The target is the thiol:disulfide interchange protein DsbD N-terminal domain-containing protein from Sandaracinus amylolyticus.

Target sequence: MLAISIATFVARAQSAPAIEVALDPPARIAVGARAEVIVRVRAGERAGRPMLITPSSEGSAIEVVRGRLTRGDAEDASGELRFRVPIVARTAGTAVMRVRIDGFECEAGHCRALVVEASAPIEVLPAS

Starting binder sequence: MKVIVQIEVGGVFLTLFEDDEGKKIYEAAENINGKPSEIPKPITENLDLFEEWIKHELPSLSPEKIEEIMKKLS

Predicted complex (target, then binder):
């Protein structure tokens, strides 16, 4: 006969983002340079579902060339989606690159929209 | 909540609702015996995301048909 001990735990609810996003900007770029910010997205089982990627910038130091990407723009490697977001350096200074990802999470056929955001700074150096 | 537009296509109903404050809400639901399922597959306030859902889940629709649908939901 096995004795079963019952222990009561108050578990701390800890939520992680349903979609994890990281930005890999270029280390430094000079005015006039063109570059790509790599957006890495770990979505697990959600990786095959539709999503909308909306990059933008705060400040005038960089220009985001494409303001919309979709799931079809992704390069998929081992459950990680990678999006290449083209940018142009316009003026010296610091910009903040922002990415909003709208996606779905589904359970038992029910799908709800969700939003995740991430950001990273980019330093733009004078041309000369 | 009011139904503004409802379209049947590809075995689903695509519905634009408007709440009491004028906020637009988009829903897709399976067509069950001529009626939308009570359990919708997606619901979102983002029309661009809803379009991506349509393209992904209803791939037989032509780009021209999708454009027509999006005009009606706008």
């Amino acid at each position: 006969m096995l004795a079963i001990s019952i222990a009561t735990f108050v578990a701390r609810a800890q939520s992680a983002p349903a979609i994890e996003v990281a930005l890999d900007p270029p280390a430094r770029i000079a005015v006039g340079a063109r570059a790509e910010v790599i957006v890495r997205v770990r979505a697990g089982e959600r990786a095959g579902r539709p999503m909308l990627i909306t990059p933008s910038s705060e400040g005038s130091a960089i220009e985001v060339v494409r303001g919309r990407l979709t799931r079809g723009d992704a390069e998929d490697a081992s459950g990680e989606l990678r999006f290449r977001v083209p940018i142009v350096a316009r003026t010296a200074g610091t910009a903040v690159m922002r990415v909003r990802i709208d996606g779905f999470e589904c359970e038992a056929g029910h799908c709800r929209a969700l939003v995740v955001e991430a950001s990273a700074p980019i330093e733009v150096l004078p041309a000369s | 909540m009011k139904v503004i537009v409802q379209i049947e296509v590809g075995g689903v109903f695509l519905t634009l609702f408007e709440d009491d404050e004028g906020k637009k809400i988009y829903e897709a639901a399976e067509n069950i015996n001529g009626k939308p399922s009570e359990i919708p597959k997606p619901i979102t306030e983002n029309l661009d995301l809803f379009e991506e859902w349509i393209k992904h889940e209803l791939p037989s629709l032509s780009p021209e048909k999708i454009e027509e649908i999006m005009k009606k939901l706008s």

Every structure and binding effect described here is a computed prediction, and none has been measured.

## Variant 1

What does K23G+I39R+L49F do to the starting binder?

Result: It scores below the start, which remains the current lead. In the start, binder loop residue I39 rests against the target's H110, and L49, in the first helix, covers the target's M51, D102, G103 and F104. K23, in the third strand, has no lasting target contact. The variant cannot be placed reliably on the target, so contacts cannot tell us which edit is responsible.

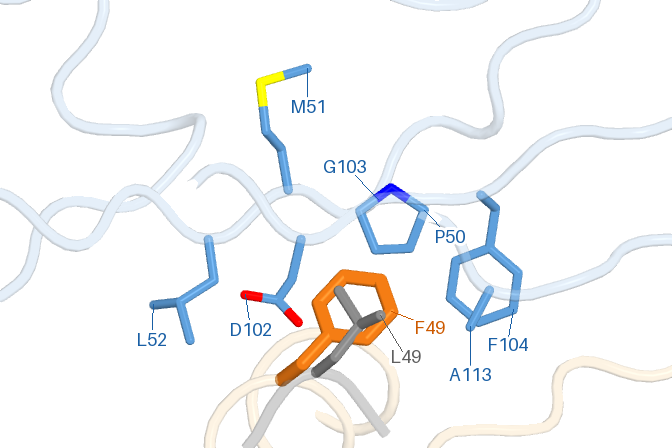
L49F near target P50, M51 and F104, with the old side chain gray, the new one orange and target residues blue. Each close-up shows one of several predicted models, with close polar atoms joined by dashes; only those that persist from model to model count as bonds in the text.

## Variant 2

How does I39V+K41A, which shortens two side chains, compare?

Result: It scores level with the current lead and is not kept. Valine still meets the target's H110. Binder K41, in the fourth strand, forms a backbone hydrogen bond with target C111, whereas alanine simply lies against H110 and C111. Binder E52 gains a salt bridge to target R68, which may offset the lost bond.

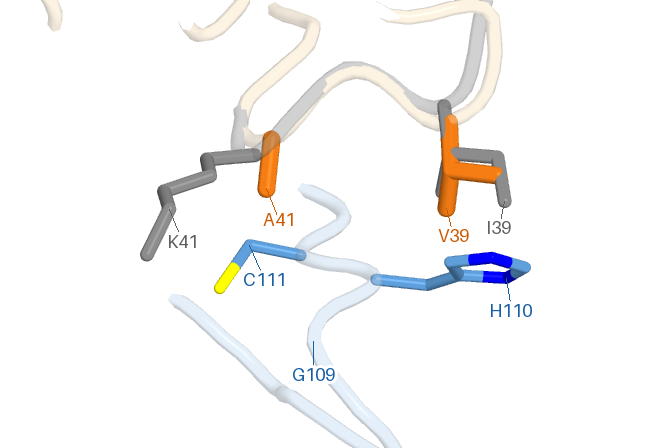
K41A and I39V beside target G109, H110 and C111.

## Variant 3

What happens with E38P+I39R+I43T?

Result: Predicted binding is about unchanged, and the current lead stays. In the binder's fourth strand, I43 only grazes the target, while T43 makes a backbone hydrogen bond with target A113. However, binder K41 loses its bond to C111, R39 only brushes target G109, and position 38 stays out of contact. At target R68, binder E52 replaces D48 as the salt-bridge partner and the like-charged K55 comes close. Gains and losses appear to cancel.

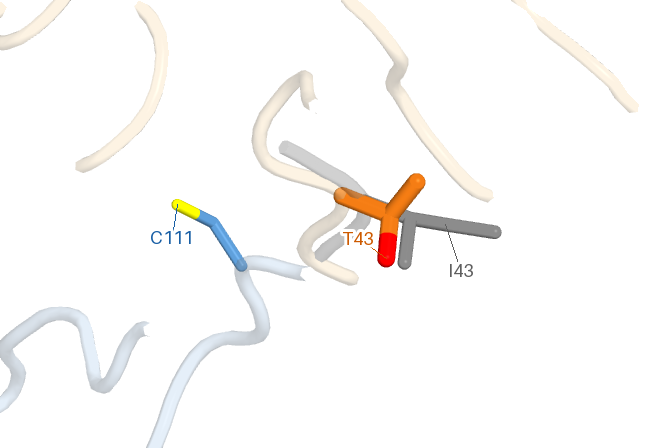
I43T beside target C111.

## Variant 4

How does the binder fare with E8P+I39R+I43T+L49F?

Result: The calculation favors it, and it becomes the current lead. Binder F49 keeps leucine's contacts and also reaches target P50 and L52, as suits a broad ring on a largely nonpolar patch. T43 again bonds to the backbone of target A113, R39 lies against target H110, and P8 is away from the interface. Binder K55 again approaches target R68.

No edit is isolated, but I39R+L49F also appeared in variant 1, which suggests that K23G or the absence of I43T mattered there.

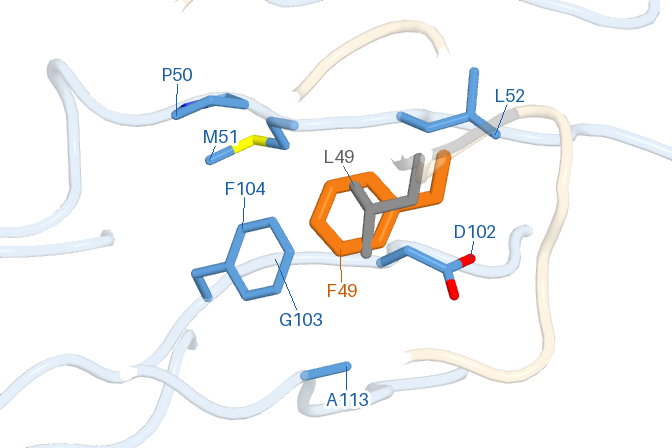
L49F against target P50, M51, L52 and F104.

## Variant 5

What is the effect of P42I alone?

Result: Predicted binding is weaker, so the edit is dropped. Binder P42 sits in the fourth strand, against the ring of target F104. With isoleucine there, no dependable binding arrangement emerges. One possibility is that the bulkier, branched side chain does not fit where the strand meets the target.

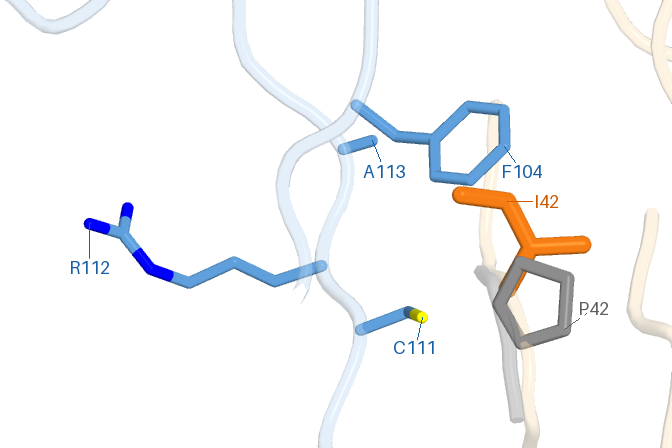
P42I near target F104, C111, R112 and A113.

## Variant 6

Where does K41M+D48Y+F49Q+E51D stand against the current lead?

Result: It scores far below and is discarded. In the lead, binder K41 bonds to target C111, D48 grazes target L52 and R68, F49 covers the nonpolar patch, and E51 forms a salt bridge with R68. The variant's placement is too uncertain to read new contacts. Trading a ring for polar glutamine and shortening the acid at 51 are both plausible costs, but the edits cannot be separated.

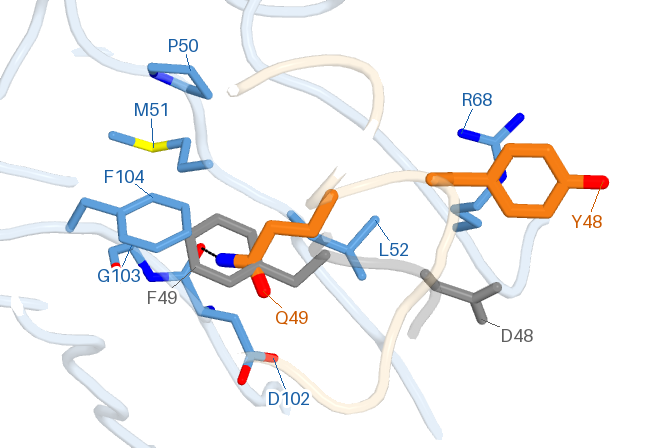
F49Q and D48Y near target M51, L52, R68 and F104.

## Variant 7

What does F49M do by itself?

Result: The calculation disfavors it, and F49 stays. The binder's phenylalanine spans target P50 to L52 and D102 to F104, while the methionine variant finds no reliable position. Both side chains are hydrophobic, so the difference suggests that this patch prefers a broad, rigid ring to a flexible chain.

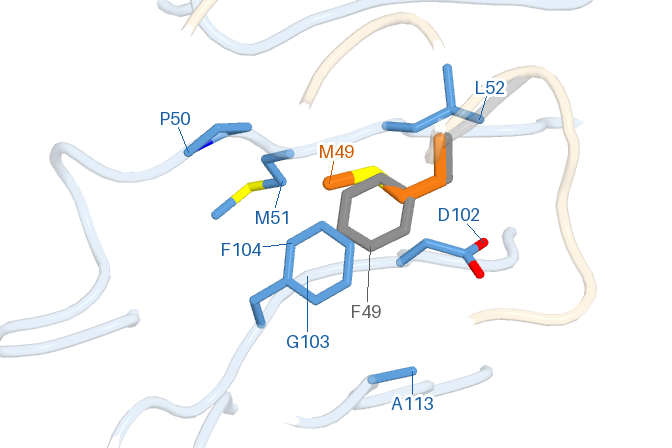
F49M near target P50, M51, L52 and F104.

## Variant 8

What is the effect of P42A alone?

Result: Predicted binding is much stronger, making this the current lead. Alanine keeps proline's contact with target F104, and nearby binder P40 gains a backbone hydrogen bond to target H110. Removing proline's ring may let the strand settle more closely along the target. Isoleucine also removed that ring and did worse, so small size probably matters too.

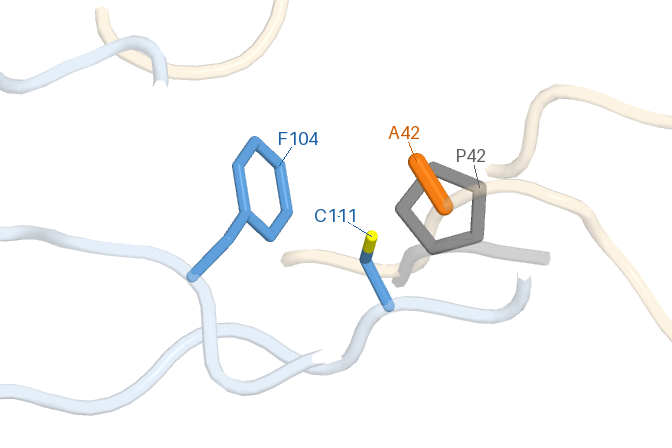
P42A beside target F104 and C111.

## Variant 9

What follows from K41H+T44I+E51W+E52V?

Result: The variant scores far below the current lead and is set aside. It gains nonpolar contacts, with binder I44 on target F104, W51 on R68, and V52 on P50 and L52. Binder R39 also adds a hydrogen bond to H110.

In exchange, the salt bridges from binder E51 and E52 to target R68 vanish. So do the backbone bonds from binder positions 40, 41 and 43 to target H110, C111 and A113. Extra hydrophobic contact seems a poor substitute for charge and strand pairing.

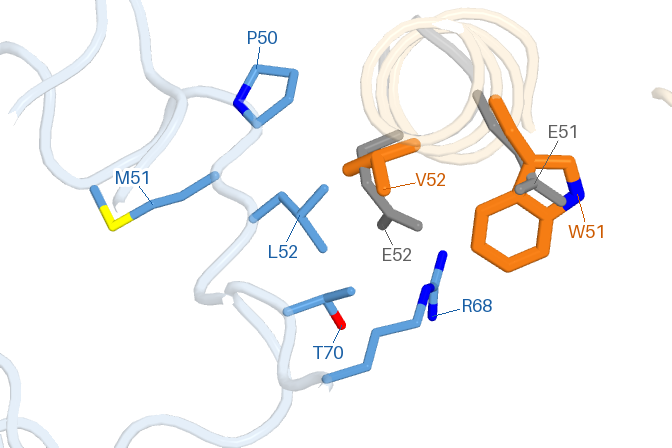
E52V and E51W near target P50, L52, R68 and T70.

## Variant 10

How does R39V+F49M+E51M+K55R compare?

Result: It is strongly disfavored by the calculation, and the current lead holds. Binder M49 misses target L52 and A113, which F49 reaches, and M51 leaves the interface where E51 paired with target R68. Binder V39 still touches H110, and R55 keeps a positive charge near R68. The lost ring and salt bridge are the likeliest causes, and variant 7 supports the first.

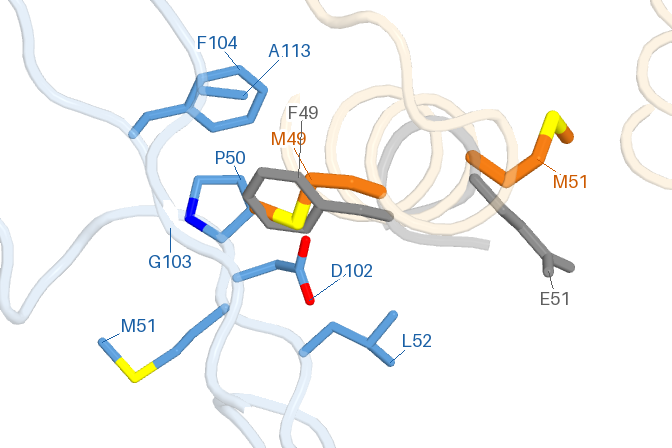
F49M and E51M with target P50, M51, L52 and F104.

## Variant 11

What does I4L+N33G change?

Result: The calculation has no real preference, so the current lead is retained. Binder position 4, in the first strand, and position 33, in a loop, make no sustained target contact before or after. The binder appears to tolerate this pair.

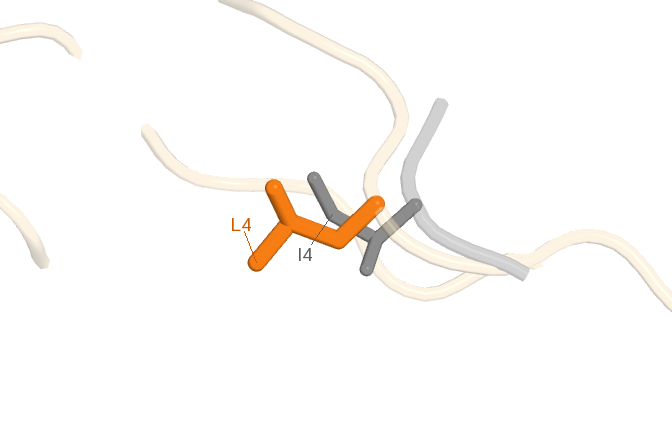
I4L, with no target residue close enough to draw.

## Variant 12

What comes of R39H+F49L?

Result: This pair scores below the current lead and is not kept. Binder H39 stays against target H110 and adds a backbone hydrogen bond to it. Binder L49 retains target M51, D102 and F104 but gives up P50, L52, G103 and A113. The reduced coverage probably outweighs the new bond.

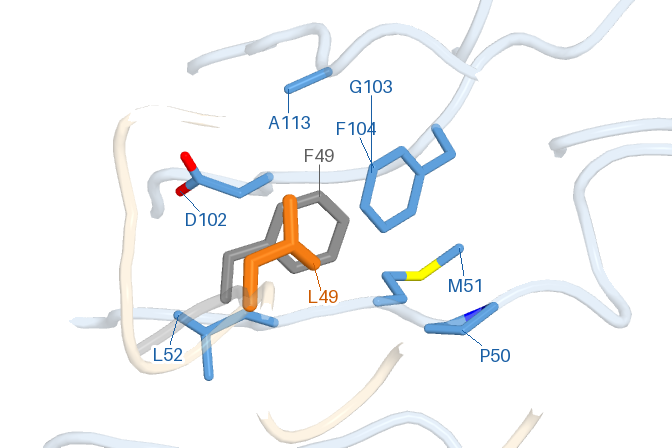
F49L among target P50, M51, L52, F104 and A113.

## Variant 13

How does the calculation treat K41R+D48N+E51H+H56Y?

Result: Predicted binding is much weaker, and the edits are dropped. Binder R41 preserves the backbone bond to target C111, and Y56, in the first helix, extends histidine's contact with target P50 to R49 and R71. But binder N48 and H51 merely touch target R68, where both acids formed salt bridges, and F49 loses target A113. Removing negative charge beside R68 is the most likely cost.

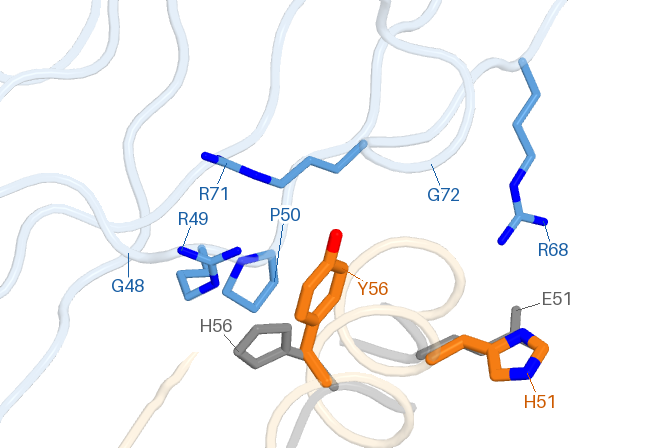
H56Y and E51H near target R49, P50, R68 and R71.

## Variant 14

What does E51R do on its own?

Result: It scores far below the current lead, so E51 stays. The edit replaces a salt bridge to target R68 with a positive charge close to that arginine, and binder D48 loses its bridge as well. As a single edit, this is the clearest evidence that charge matters here, although it cannot separate lost attraction from added repulsion.

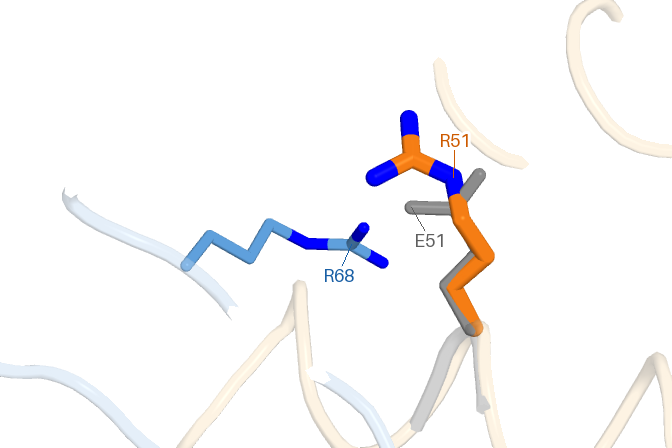
E51R beside target R68.

## Variant 15

What is the outcome of R39S+K41R+N46Y+F49H?

Result: The calculation strongly disfavors it, leaving the current lead in place. Binder loop residue N46 hydrogen-bonds to target D102, whereas Y46 only skims R100 and D102. Binder H49 bonds to the D102 backbone but loses target P50, M51 and L52, so a smaller, polar ring seems to cover the patch poorly. Binder R41 keeps its bond to C111, but S39 makes only faint contact and P40 loses its bond to H110. Any of these losses could contribute.

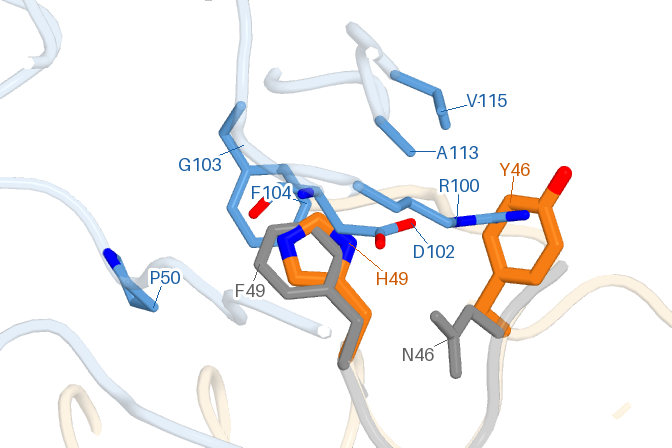
F49H and N46Y near target P50, R100, D102 and F104.

## Variant 16

How does E57N+E67D fare?

Result: It scores above the current lead and takes its place. Binder positions 57 and 67 lie in the first and second helices, and neither holds a target contact before or after. The pair removes a negative charge and might affect the helices themselves, but the contacts do not explain the gain.

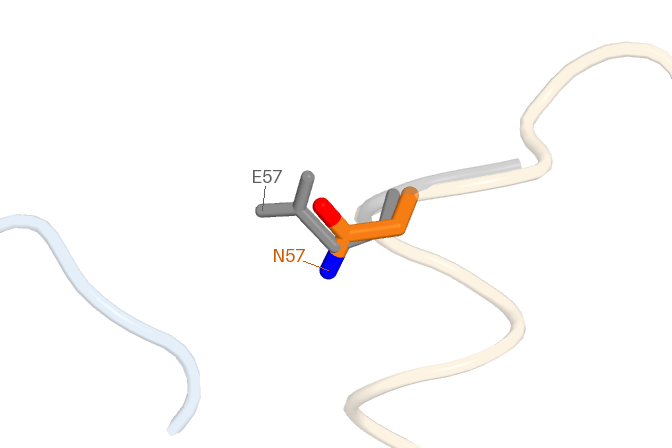
E57N, with no target residue near enough to show.

## Variant 17

What happens with P40R+E52A?

Result: Predicted binding is far weaker, and neither edit is kept. In the current lead, binder P40 makes a backbone hydrogen bond with target H110, while E52 pairs with target R68 and rests against T70. The variant has no trustworthy placement. Proline may hold the loop in shape, and alanine cannot form a salt bridge, so either edit could be responsible.

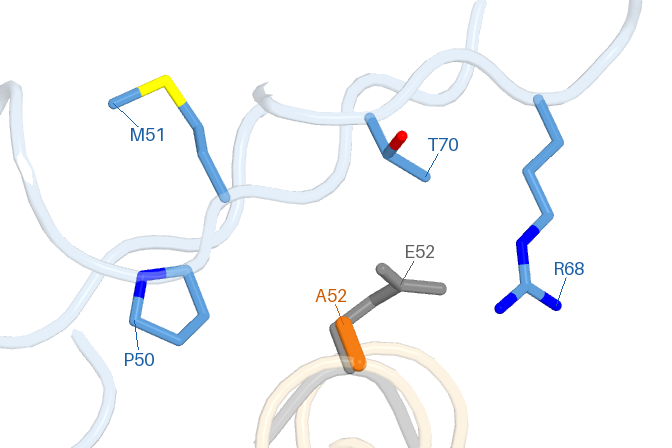
E52A laid onto the earlier design's pose, near target P50, M51, R68 and T70.

## Variant 18

What does I25V+E27K+A29F do?

Result: The variant is favored by the calculation and becomes the current lead. All three positions belong to the binder's third strand, with no persistent target contact in either design. An effect on the binder's own fold or charge is possible, but the interface offers no explanation and no single edit can be credited.

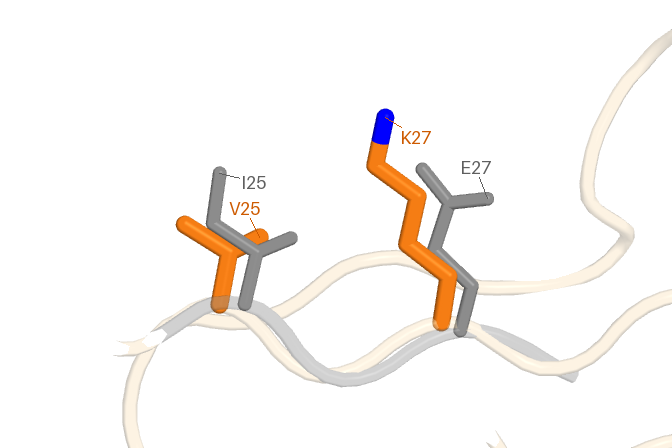
I25V and E27K, with no target residue within drawing range.

## Variant 19

How does R39M+F49A compare with the current lead?

Result: It scores far below, and the lead is unchanged. Binder M39 still lies against target H110, but A49 only grazes target L52, D102 and F104, and binder A42 loses its contact with F104. New contacts from binder T44, D48 and W53, to target F104, R68 and P50 respectively, do not compensate. Removing the ring probably leaves the nonpolar patch poorly filled.

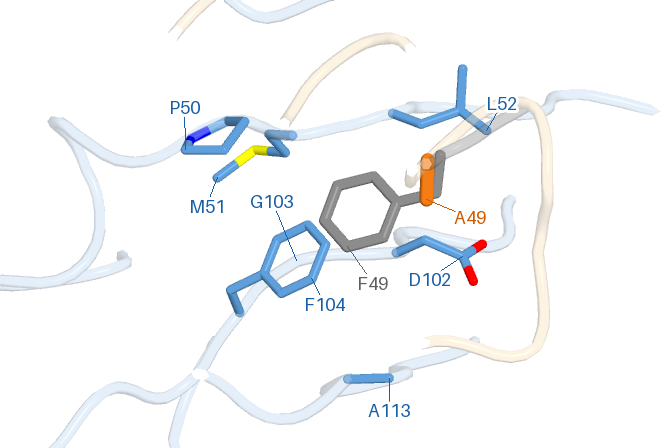
F49A facing target P50, M51, L52 and F104.

## What the target wants

The best design is variant 18, which carries E8P+I25V+E27K+A29F+I39R+P42A+I43T+L49F+E57N+E67D. It scores far above the start, and its interface is predicted with confidence.

Final binder sequence: MKVIVQIPVGGVFLTLFEDDEGKKVYKAFENINGKPSERPKATTENLDFFEEWIKHNLPSLSPEKIDEIMKKLS

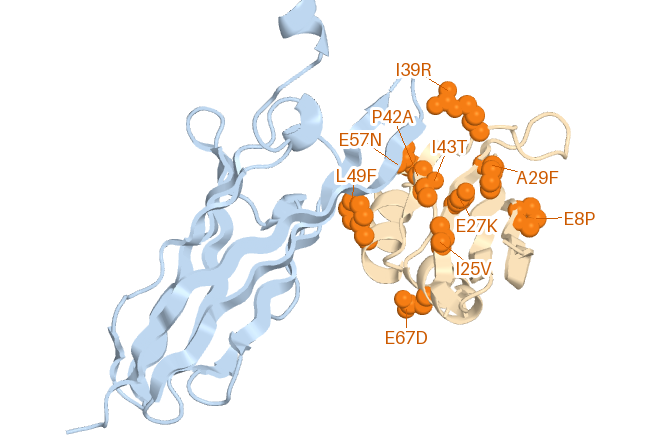
The whole final complex, with the target pale blue, the binder pale orange and side chains that differ from the start as orange spheres.

The predictions favor a binder strand that pairs with the target's backbone, with binder P40, K41 and T43 bonding to target H110, C111 and A113. Position 42, against target F104, does best with a small side chain: alanine scores well above proline, and isoleucine below it. Position 39 looks less demanding, since several side chains can rest against H110.

They also favor a broad, nonpolar ring at binder position 49, covering target P50 to L52, D102 to F104 and A113. Every variant that replaces this phenylalanine scores lower, although only methionine is tested alone. Around it, binder N46 bonds to target D102, W53 meets F104 and H56 meets P50, but their separate contributions are untested.

Finally, the predictions favor acids at binder positions 48, 51 and 52, facing target R68, with the firmest evidence at 51. The nearby positive charge of binder K55 is tolerated. What they disfavor is a positive charge at 51, bulk at 42, a smaller or polar residue at 49, and sets of edits that trade salt bridges and backbone bonds for extra nonpolar contact.